Interviewer: The target is a PadR family transcriptional regulator from Actinomycetota: MGDGQVWPVEWVRAVLPLAVLRAIETGATYGYAIAARLEQSGLGTVKGGTLYPLLGRLQDAELLEAEWRAGEGGPGRKHYELTAAGRRMLRDHSERWERFTSLMQSHLLNTTKERDD

The starting antibody Fv, with heavy (HC) and light (LC) chains each numbered sequentially, is: VH: EVQLQESGPSLVKPSQTLSLTCSVTGDSVSDDFWSWIRKFPGNKLEYMGYIDAEEFTYYHPSLKSRISITRDTSKNQYYLQLNSVTTEDTATYYCASTFEEVWGAGTTVTVSS VL: DIVLTQSPATLSVTPGDSVSLSCRASQSVGSFLHWYQQKSHESPRLLIKYASQSVSGIPSRFSGSGSGTDFTLSINSVETEDFGMYFCQQLNYMPDTFGGGTKLEIK

Co-folded model of the target and the binder:
């Protein structure tokens, strides 16, 4: 099934905060929409038992804020938006992830390029 | 490896409440988004709603005054209750996992006097 | 609600033919579109997720393409077990909605 072909759990866990912030930035404002965006992006299934505590921690860190909206046929739900700090963290850490992954690609895959340093 | 099975009555009288159970194995009801979908005669599918890991629910606007989705984590089950049914509620009812990746076998419910 | 229009309503083919089934959304749903097969007296079976992503256990003759409003499910060299109903589902905007289906039948 798909689980055996997905990324190591440690890798997903490390990027998940950034991936969540990006999903919210691109318009996924509530849990179901965020989880769908994360699965569509290739991170695999992110369970609600993992997602909701993470959203709480990001909110506590003031990287996002929540607004309760009345439900369309049920109790309402939280809708999330990034704060200014959340947008800055997303941009800065995404650039750092790019540099980090480039270094690791060189270290893990391109050993013949050490002479170009 | 996730399996879902619907159970409940096959015949319900108009104005009564339709109550269905979805029994889940291979995954925990507490961790996921669990939905109900129905298929009307003529093959039209309608997404009815879901319950999530924090027990927040979404209901289709046309059903919001009549529908309730709940769960019981100790039994690993979740439930559909649809009040005040009419013959227009005659359908095959399915429970399904996150984003409808796995569906139950379906249970046909006829609403008839 | 986002309306998904599937065409044709019925497609009659001979085993071995290659076919394309269309799903059009009333507004953009990005890539958030799933394809399902449902045979008589069976539950729906997910074939393609997120417009074009493969699903484990689904034969490679099934493929999906498109984004936004126009989506296509392709079946290369139809086999006898492929006859049945095919539905699309959008999951970008609540409520999720389904197309009316295309019946694939033997000619």
């Amino acid at each position: 099934m798909g689980d055996g072909q997905v990324w190591p759990v440690e890798w997903v866990r490390a990027v998940l905060p950034l991936a969540v912030l990006r999903a919210i930035e691109t318009g996924a404002t509530y849990g179901y929409a965020i989880a769908a965006r994360l699965e569509q992006s290739g991170l695999g299934t992110v369970k609600g038992g993992t997602l909701y505590p993470l959203l709480g921690r990001l909110q506590d860190a003031e990287l996002l804020e929540a607004e309760w909206r009345a439900g369309e046929g049920g109790p309402g739900r939280k809708h999330y938006e990034l704060t200014a700090a959340g947008r800055r963290m997303l941009r800065d850490h995404s650039e750092r992830w790019e540099r980090f992954t480039s270094l690791m690609q060189s270290h893990l895959l391109n050993t013949t390029k050490e002479r170009d340093d | 490896e996730v399996q879902l099975q619907e159970s409940g009555p096959s015949l319900v009288k108009p104005s009564q409440t339709l109550s269905l159970t979805c029994s889940v194995t291979g995954d925990s009801v507490s961790d996921d988004f669990w939905s109900w979908i129905r298929k009307f005669p003529g093959n039209k599918l309608e997404y009815m709603g879901y319950i999530d890991a924090e027990e927040f629910t979404y209901y289709h606007p046309s059903l919001k005054s009549r529908i309730s989705i709940t769960r019981d984590t100790s039994k690993n089950q979740y439930y559909l209750q649809l009040n005040s049914v009419t013959t227009e509620d005659t359908a095959t009812y399915y429970c399904a996992s996150t984003f409808e990746e796995v569906w139950g076998a379906g249970t046909t419910v006829t609403v008839s006097s | 609600d986002i309306v998904l229009t599937q065409s044709p309503a019925t497609l009659s083919v001979t085993p071995g033919d290659s076919v394309s089934l269309s799903c059009r959304a009333s507004q953009s749903v990005g890539s958030f579109l799933h394809w399902y097969q449902q045979k008589s007296h069976e539950s729906p079976r997910l074939l393609i997720k997120y417009a074009s992503q493969s699903v484990s256990g689904i034969p490679s003759r099934f493929s999906g393409s498109g984004s936004g409003t126009d989506f296509t499910l392709s079946i290369n060299s139809v086999e006898t077990e492929d006859f049945g109903m095919y539905f699309c589902q959008q999951l970008n905007y609540m409520p999720d909605t389904f197309g009316g289906g295309t019946k694939l039948e033997i000619k």

Designer: All the structures and effects on binding here come from computation, not measurement.

Interviewer: What happens with HC D27N, HC E54Q and LC K49R together?

Designer: This mutant is expected to reduce affinity sharply. Beforehand, HC D27 in CDR-H1 forms a salt bridge with target K47, HC E54 in CDR-H2 rests against target Y52, and framework residue LC K49 pairs with target E39. Afterward, the antibody cannot be placed reliably. Disturbed charge pairing may contribute, but no single edit can be blamed, and all are dropped.

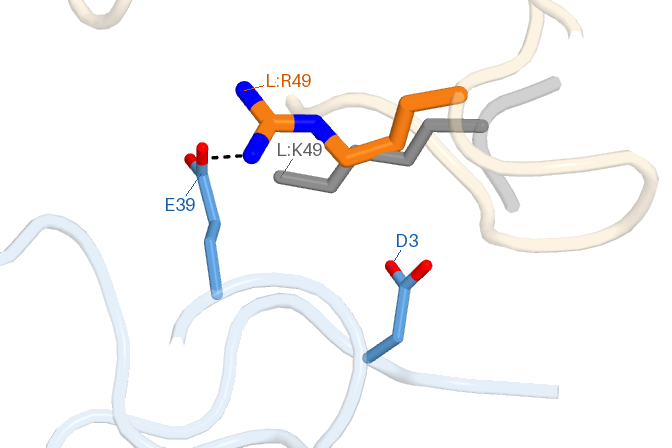
LC K49R is shown near target D3 and E39, with the old side chain gray, the new one orange and target residues blue. In every panel, a dashed line is a polar contact in that particular model; the description keeps to bonds found in a majority of the models.

Interviewer: How about HC A53K, HC Y59F and LC S56T?

Designer: A large loss of affinity is predicted here too, so the starting design stays. In CDR-H2, HC A53 sits against target G48 and Y52, while HC Y59 only grazes the target's E72 to G74 loop. LC S56 in CDR-L2 hardly reaches target G2. The mutant has no dependable binding position. A long, charged lysine may not fit where alanine does, though that edit is not isolated.

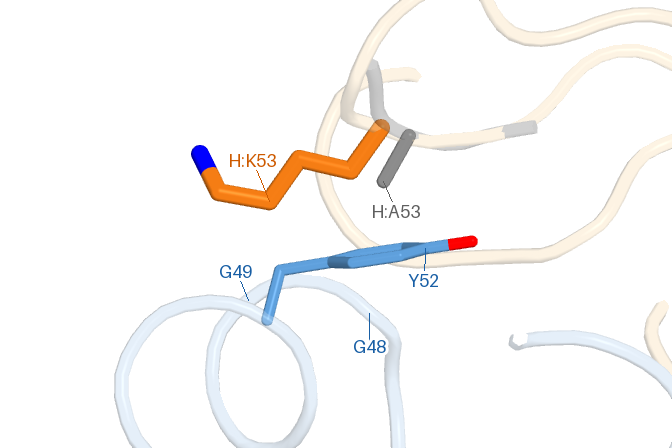
HC A53K is shown with target G48, G49 and Y52.

Interviewer: What does HC D31E do in CDR-H1?

Designer: It is expected to leave affinity about the same and is not kept. Packing against target K47 is lost, but the hydrogen bond to target G48 survives. That bond joins backbone to backbone, which may explain why side-chain length matters little.

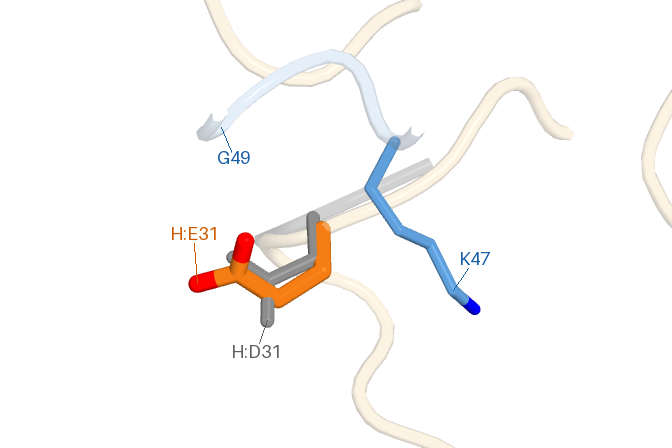
HC D31E is shown with target K47 and G49.

Interviewer: And LC Q53M, in CDR-L2?

Designer: Predicted affinity hardly moves, so glutamine stays. It hydrogen-bonds to the backbone of target Q40, whereas methionine cannot donate such a bond and only brushes target E39 and Q40. The bond therefore seems dispensable.

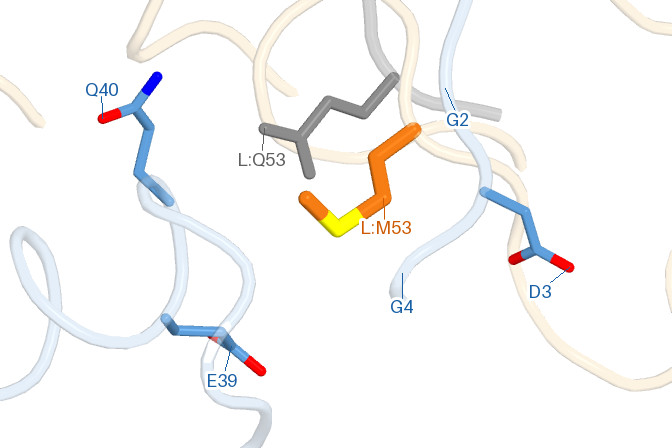
LC Q53M is shown with target G2, D3, G4, E39 and Q40.

Interviewer: What comes of LC G30E, in CDR-L1?

Designer: This edit is expected to enhance affinity. Glycine makes no lasting contact with the target, while glutamate forms a salt bridge with R37 on a target helix. The gain probably comes from adding a complementary charge without giving up an existing contact. This mutant becomes the best design so far.

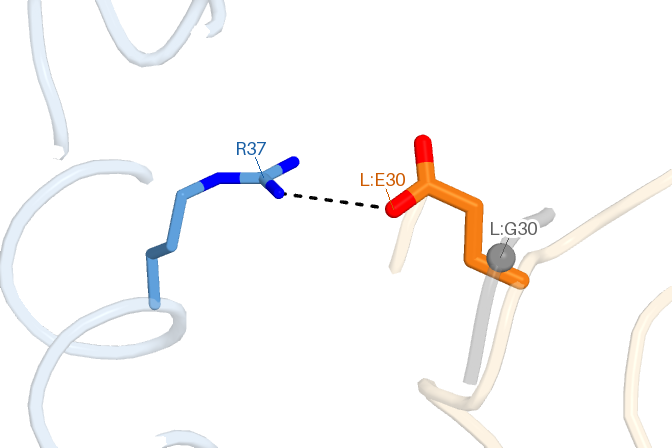
LC G30E is shown with target R37.

Interviewer: On that background, how does HC F33W fare in CDR-H1?

Designer: Affinity is expected to fall steeply, and the mutant is set aside. Phenylalanine lies against target G31, Y32 and A35, a helical patch suited to an aromatic ring. With tryptophan, no trustworthy arrangement of the complex emerges. The larger ring may be hard to accommodate in these surroundings, but there are no reliable contacts to confirm that.

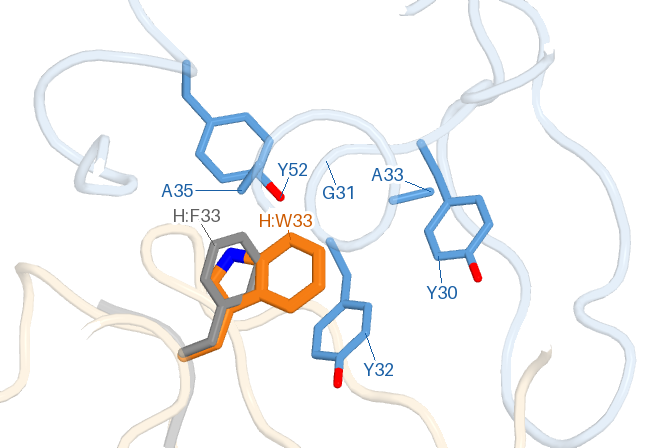
HC F33W, laid onto the earlier design's pose, is shown with target Y30, G31, Y32, A33, A35 and Y52.

Interviewer: What about HC Y58F, in CDR-H2?

Designer: No real change in affinity is predicted, so tyrosine remains. It leans on target G73 and R77, while phenylalanine, lacking the hydroxyl, retains only the G73 contact. The difference appears to cost little.

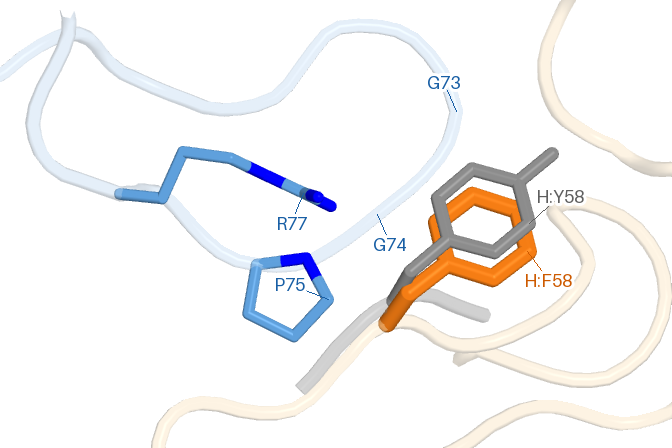
HC Y58F is shown with target G73, G74, P75 and R77.

Interviewer: And HC F56Q, in the same loop?

Designer: Enhanced affinity is expected. Phenylalanine rests against W68 on a target strand. Glutamine preserves that contact, adds one with target R77 and hydrogen-bonds to the backbone of target K78. Its amide plausibly suits these strands because it can both lie against side chains and satisfy a backbone polar group. The edit joins LC G30E in the best design so far.

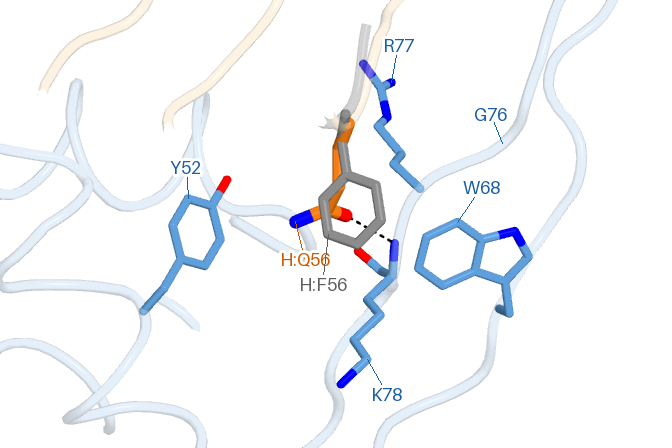
HC F56Q is shown with target Y52, W68, G76, R77 and K78.

Interviewer: What does LC S31Q do in CDR-L1?

Designer: It leaves computed affinity essentially level and is not carried forward. Serine hydrogen-bonds to target Q40, which the longer glutamine merely skims. Elsewhere, LC K49 gains a salt bridge with target D3. These changes may offset each other, or both may be minor.

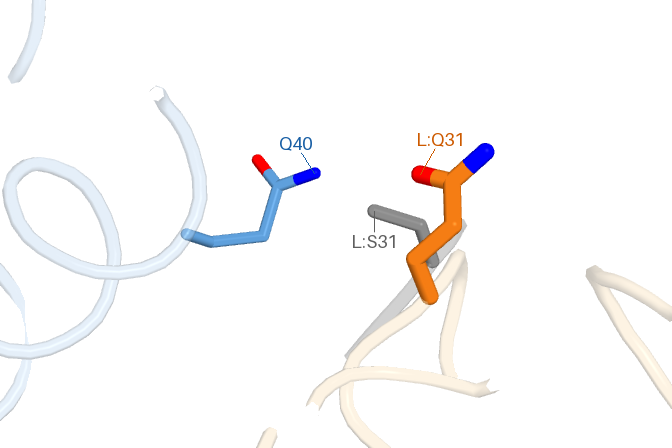
LC S31Q is shown with target Q40.

Interviewer: How does HC Y58F behave with HC Q56 nearby?

Designer: Again, affinity is expected to hold steady. Either ring lies against target R77, suggesting that the hydroxyl adds little. Framework residue HC K64 picks up contacts with target E72 and G73, including a salt bridge to E72, without an overall benefit. Tyrosine stays.

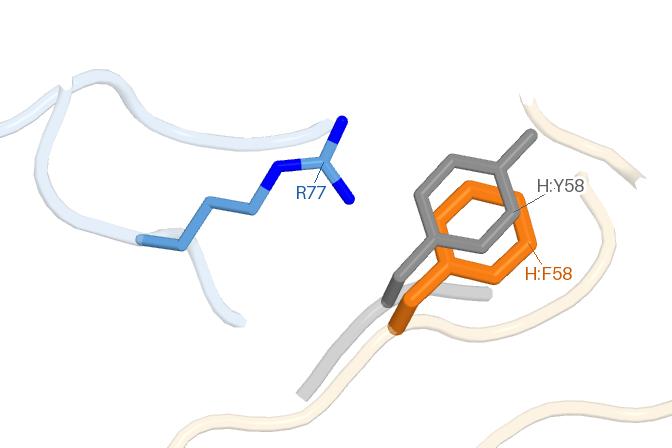
HC Y58F is shown with target R77.

Interviewer: What happens when HC D31E, HC F33W and HC E100G are combined?

Designer: Together they are expected to enhance affinity, and all three enter the best design so far. HC E31 keeps the backbone hydrogen bond to target G48 and adds one to G49. HC W33 retains phenylalanine's contacts with target G31, Y32, A35 and Y52, extends to K47, G48 and L51, and hydrogen-bonds to Y52. Its indole offers a broader surface and an NH donor that phenylalanine lacks. In CDR-H3, HC E100 only grazes target Y32, and glycine there has no persistent contact. HC K64 also settles against target E72.

Interviewer: How does that square with the earlier tryptophan mutant?

Designer: The surroundings seem to decide. Alone, on earlier backgrounds, HC F33W is predicted to be very harmful and HC D31E neutral. Glycine at HC 100 might supply room or flexibility for the larger ring. But that edit is not isolated, and HC Q56 is also new since the earlier tryptophan mutant, so the credit belongs to the combination.

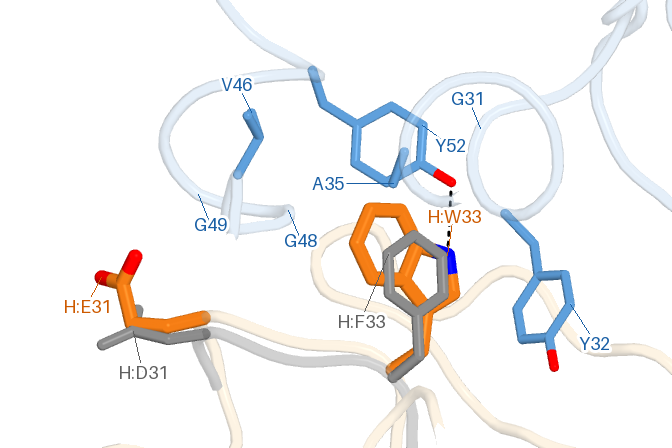
HC F33W and HC D31E are shown with target G31, Y32, A35, V46, G48, G49 and Y52.

Interviewer: What about HC E54V with LC S31Q and LC Q53M?

Designer: This mutant is expected to have much the same affinity, so none of its edits is kept. Valine at HC 54 meets target Y52 as glutamate does, and either residue at LC 31 only brushes target Q40. LC M53 trades the hydrogen bond to the backbone of target Q40 for packing against target M1 and Q40.

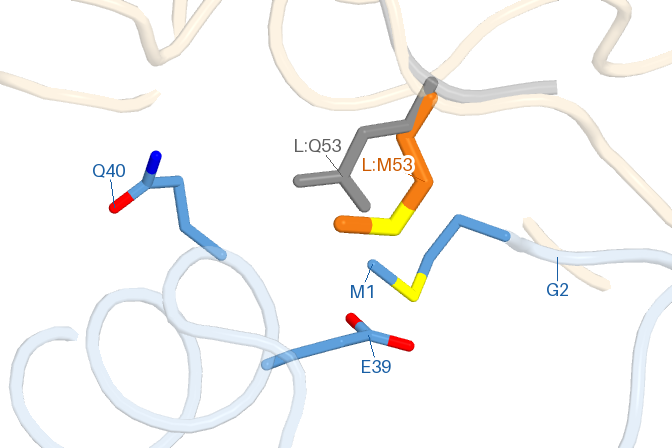
LC Q53M is shown with target M1, G2, E39 and Q40.

Interviewer: And HC E54V by itself?

Designer: Little difference in affinity is predicted, and glutamate stays. Both side chains rest on target Y52, so this contact probably relies on their carbon atoms more than on charge. A salt bridge also appears between HC D32 and target K47, with no evident net gain.

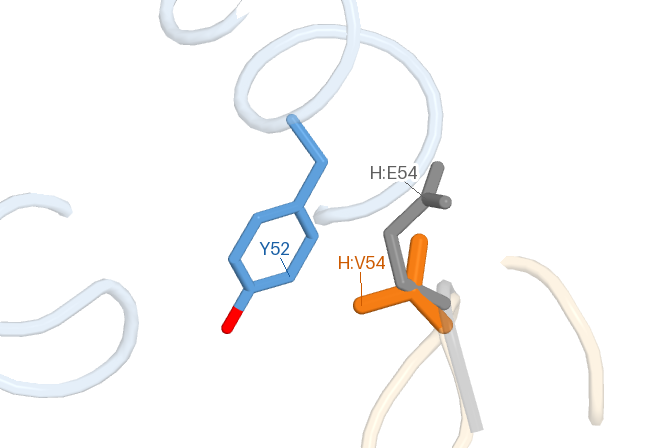
HC E54V is shown with target Y52.

Interviewer: What does LC S31Q do alone on this background?

Designer: Expected affinity is about unchanged, so serine is retained. Glutamine makes fuller contact with target Q40 than serine now does. Elsewhere, HC T57 meets target P75 and LC N92 hydrogen-bonds to target R37. The contacts do not explain why these additions bring no benefit.

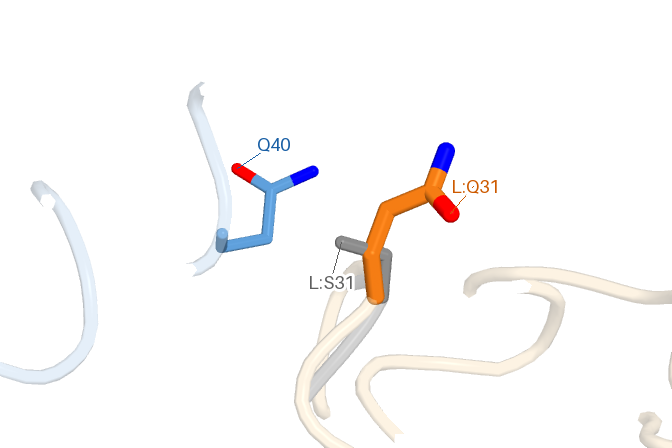
LC S31Q is shown beside target Q40.

Interviewer: How about LC L91I, in CDR-L3?

Designer: The edit is predicted to be neutral for affinity and is not adopted. Leucine just reaches target Y32, and isoleucine lightly touches target Y32 and A36. Moving the branch point apparently matters little when neither side chain is closely engaged.

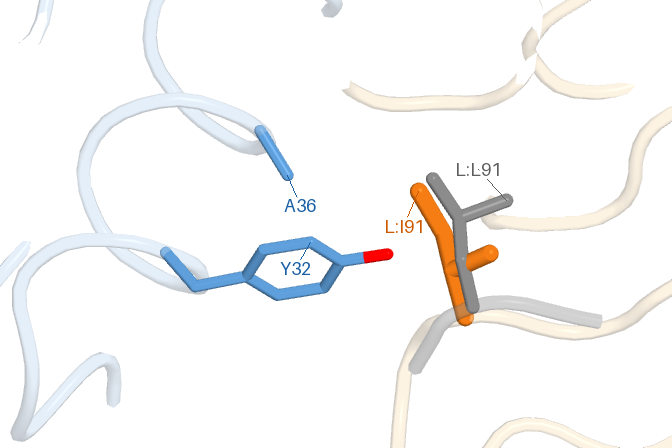
LC L91I is shown with target Y32 and A36.

Interviewer: Which design is best overall?

Designer: It carries LC G30E with HC D31E, F33W, F56Q and E100G. Its predicted affinity is far higher than the starting design's, and its interface is modelled with confidence.

Its sequence is: VH: EVQLQESGPSLVKPSQTLSLTCSVTGDSVSEDWWSWIRKFPGNKLEYMGYIDAEEQTYYHPSLKSRISITRDTSKNQYYLQLNSVTTEDTATYYCASTFGEVWGAGTTVTVSS VL: DIVLTQSPATLSVTPGDSVSLSCRASQSVESFLHWYQQKSHESPRLLIKYASQSVSGIPSRFSGSGSGTDFTLSINSVETEDFGMYFCQQLNYMPDTFGGGTKLEIK

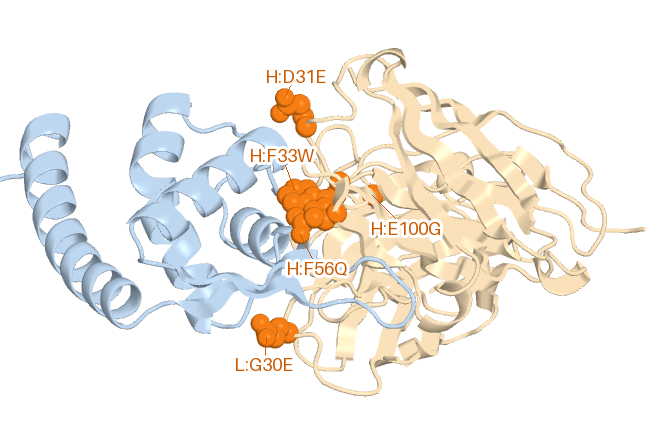
The whole final complex is shown with the target pale blue, the binder pale orange and side chains that differ from the start as orange spheres.

Interviewer: What does this target want from a binder?

Designer: The predictions favor aromatic side chains against its helices. HC W33 spans the patch around target Y32, A35 and Y52, HC Y50 and F99 also meet target Y32, and LC F32 and Y50 cover target A36, R37, E39 and Q40. Tryptophan at HC 33 is favored here only in the company of HC E31, Q56 and G100.

Around that core, they favor matched polar partners: acids at LC 30 and HC 27 for target R37 and K47, lysine at LC 49 for target E39, and an amide at HC 56 for the backbone of target K78. HC D52 and LC D96 hydrogen-bond to target Y52 and Y32, respectively. HC 54 and 58 and LC 31, 53 and 91 tolerate the single edits tried, without gain.

The predictions argue against enlarging HC 33 without regard to its surroundings. More tentatively, since those edits come in groups, they discourage a long, charged residue at HC 53 and changes to the salt bridges at HC 27 and LC 49.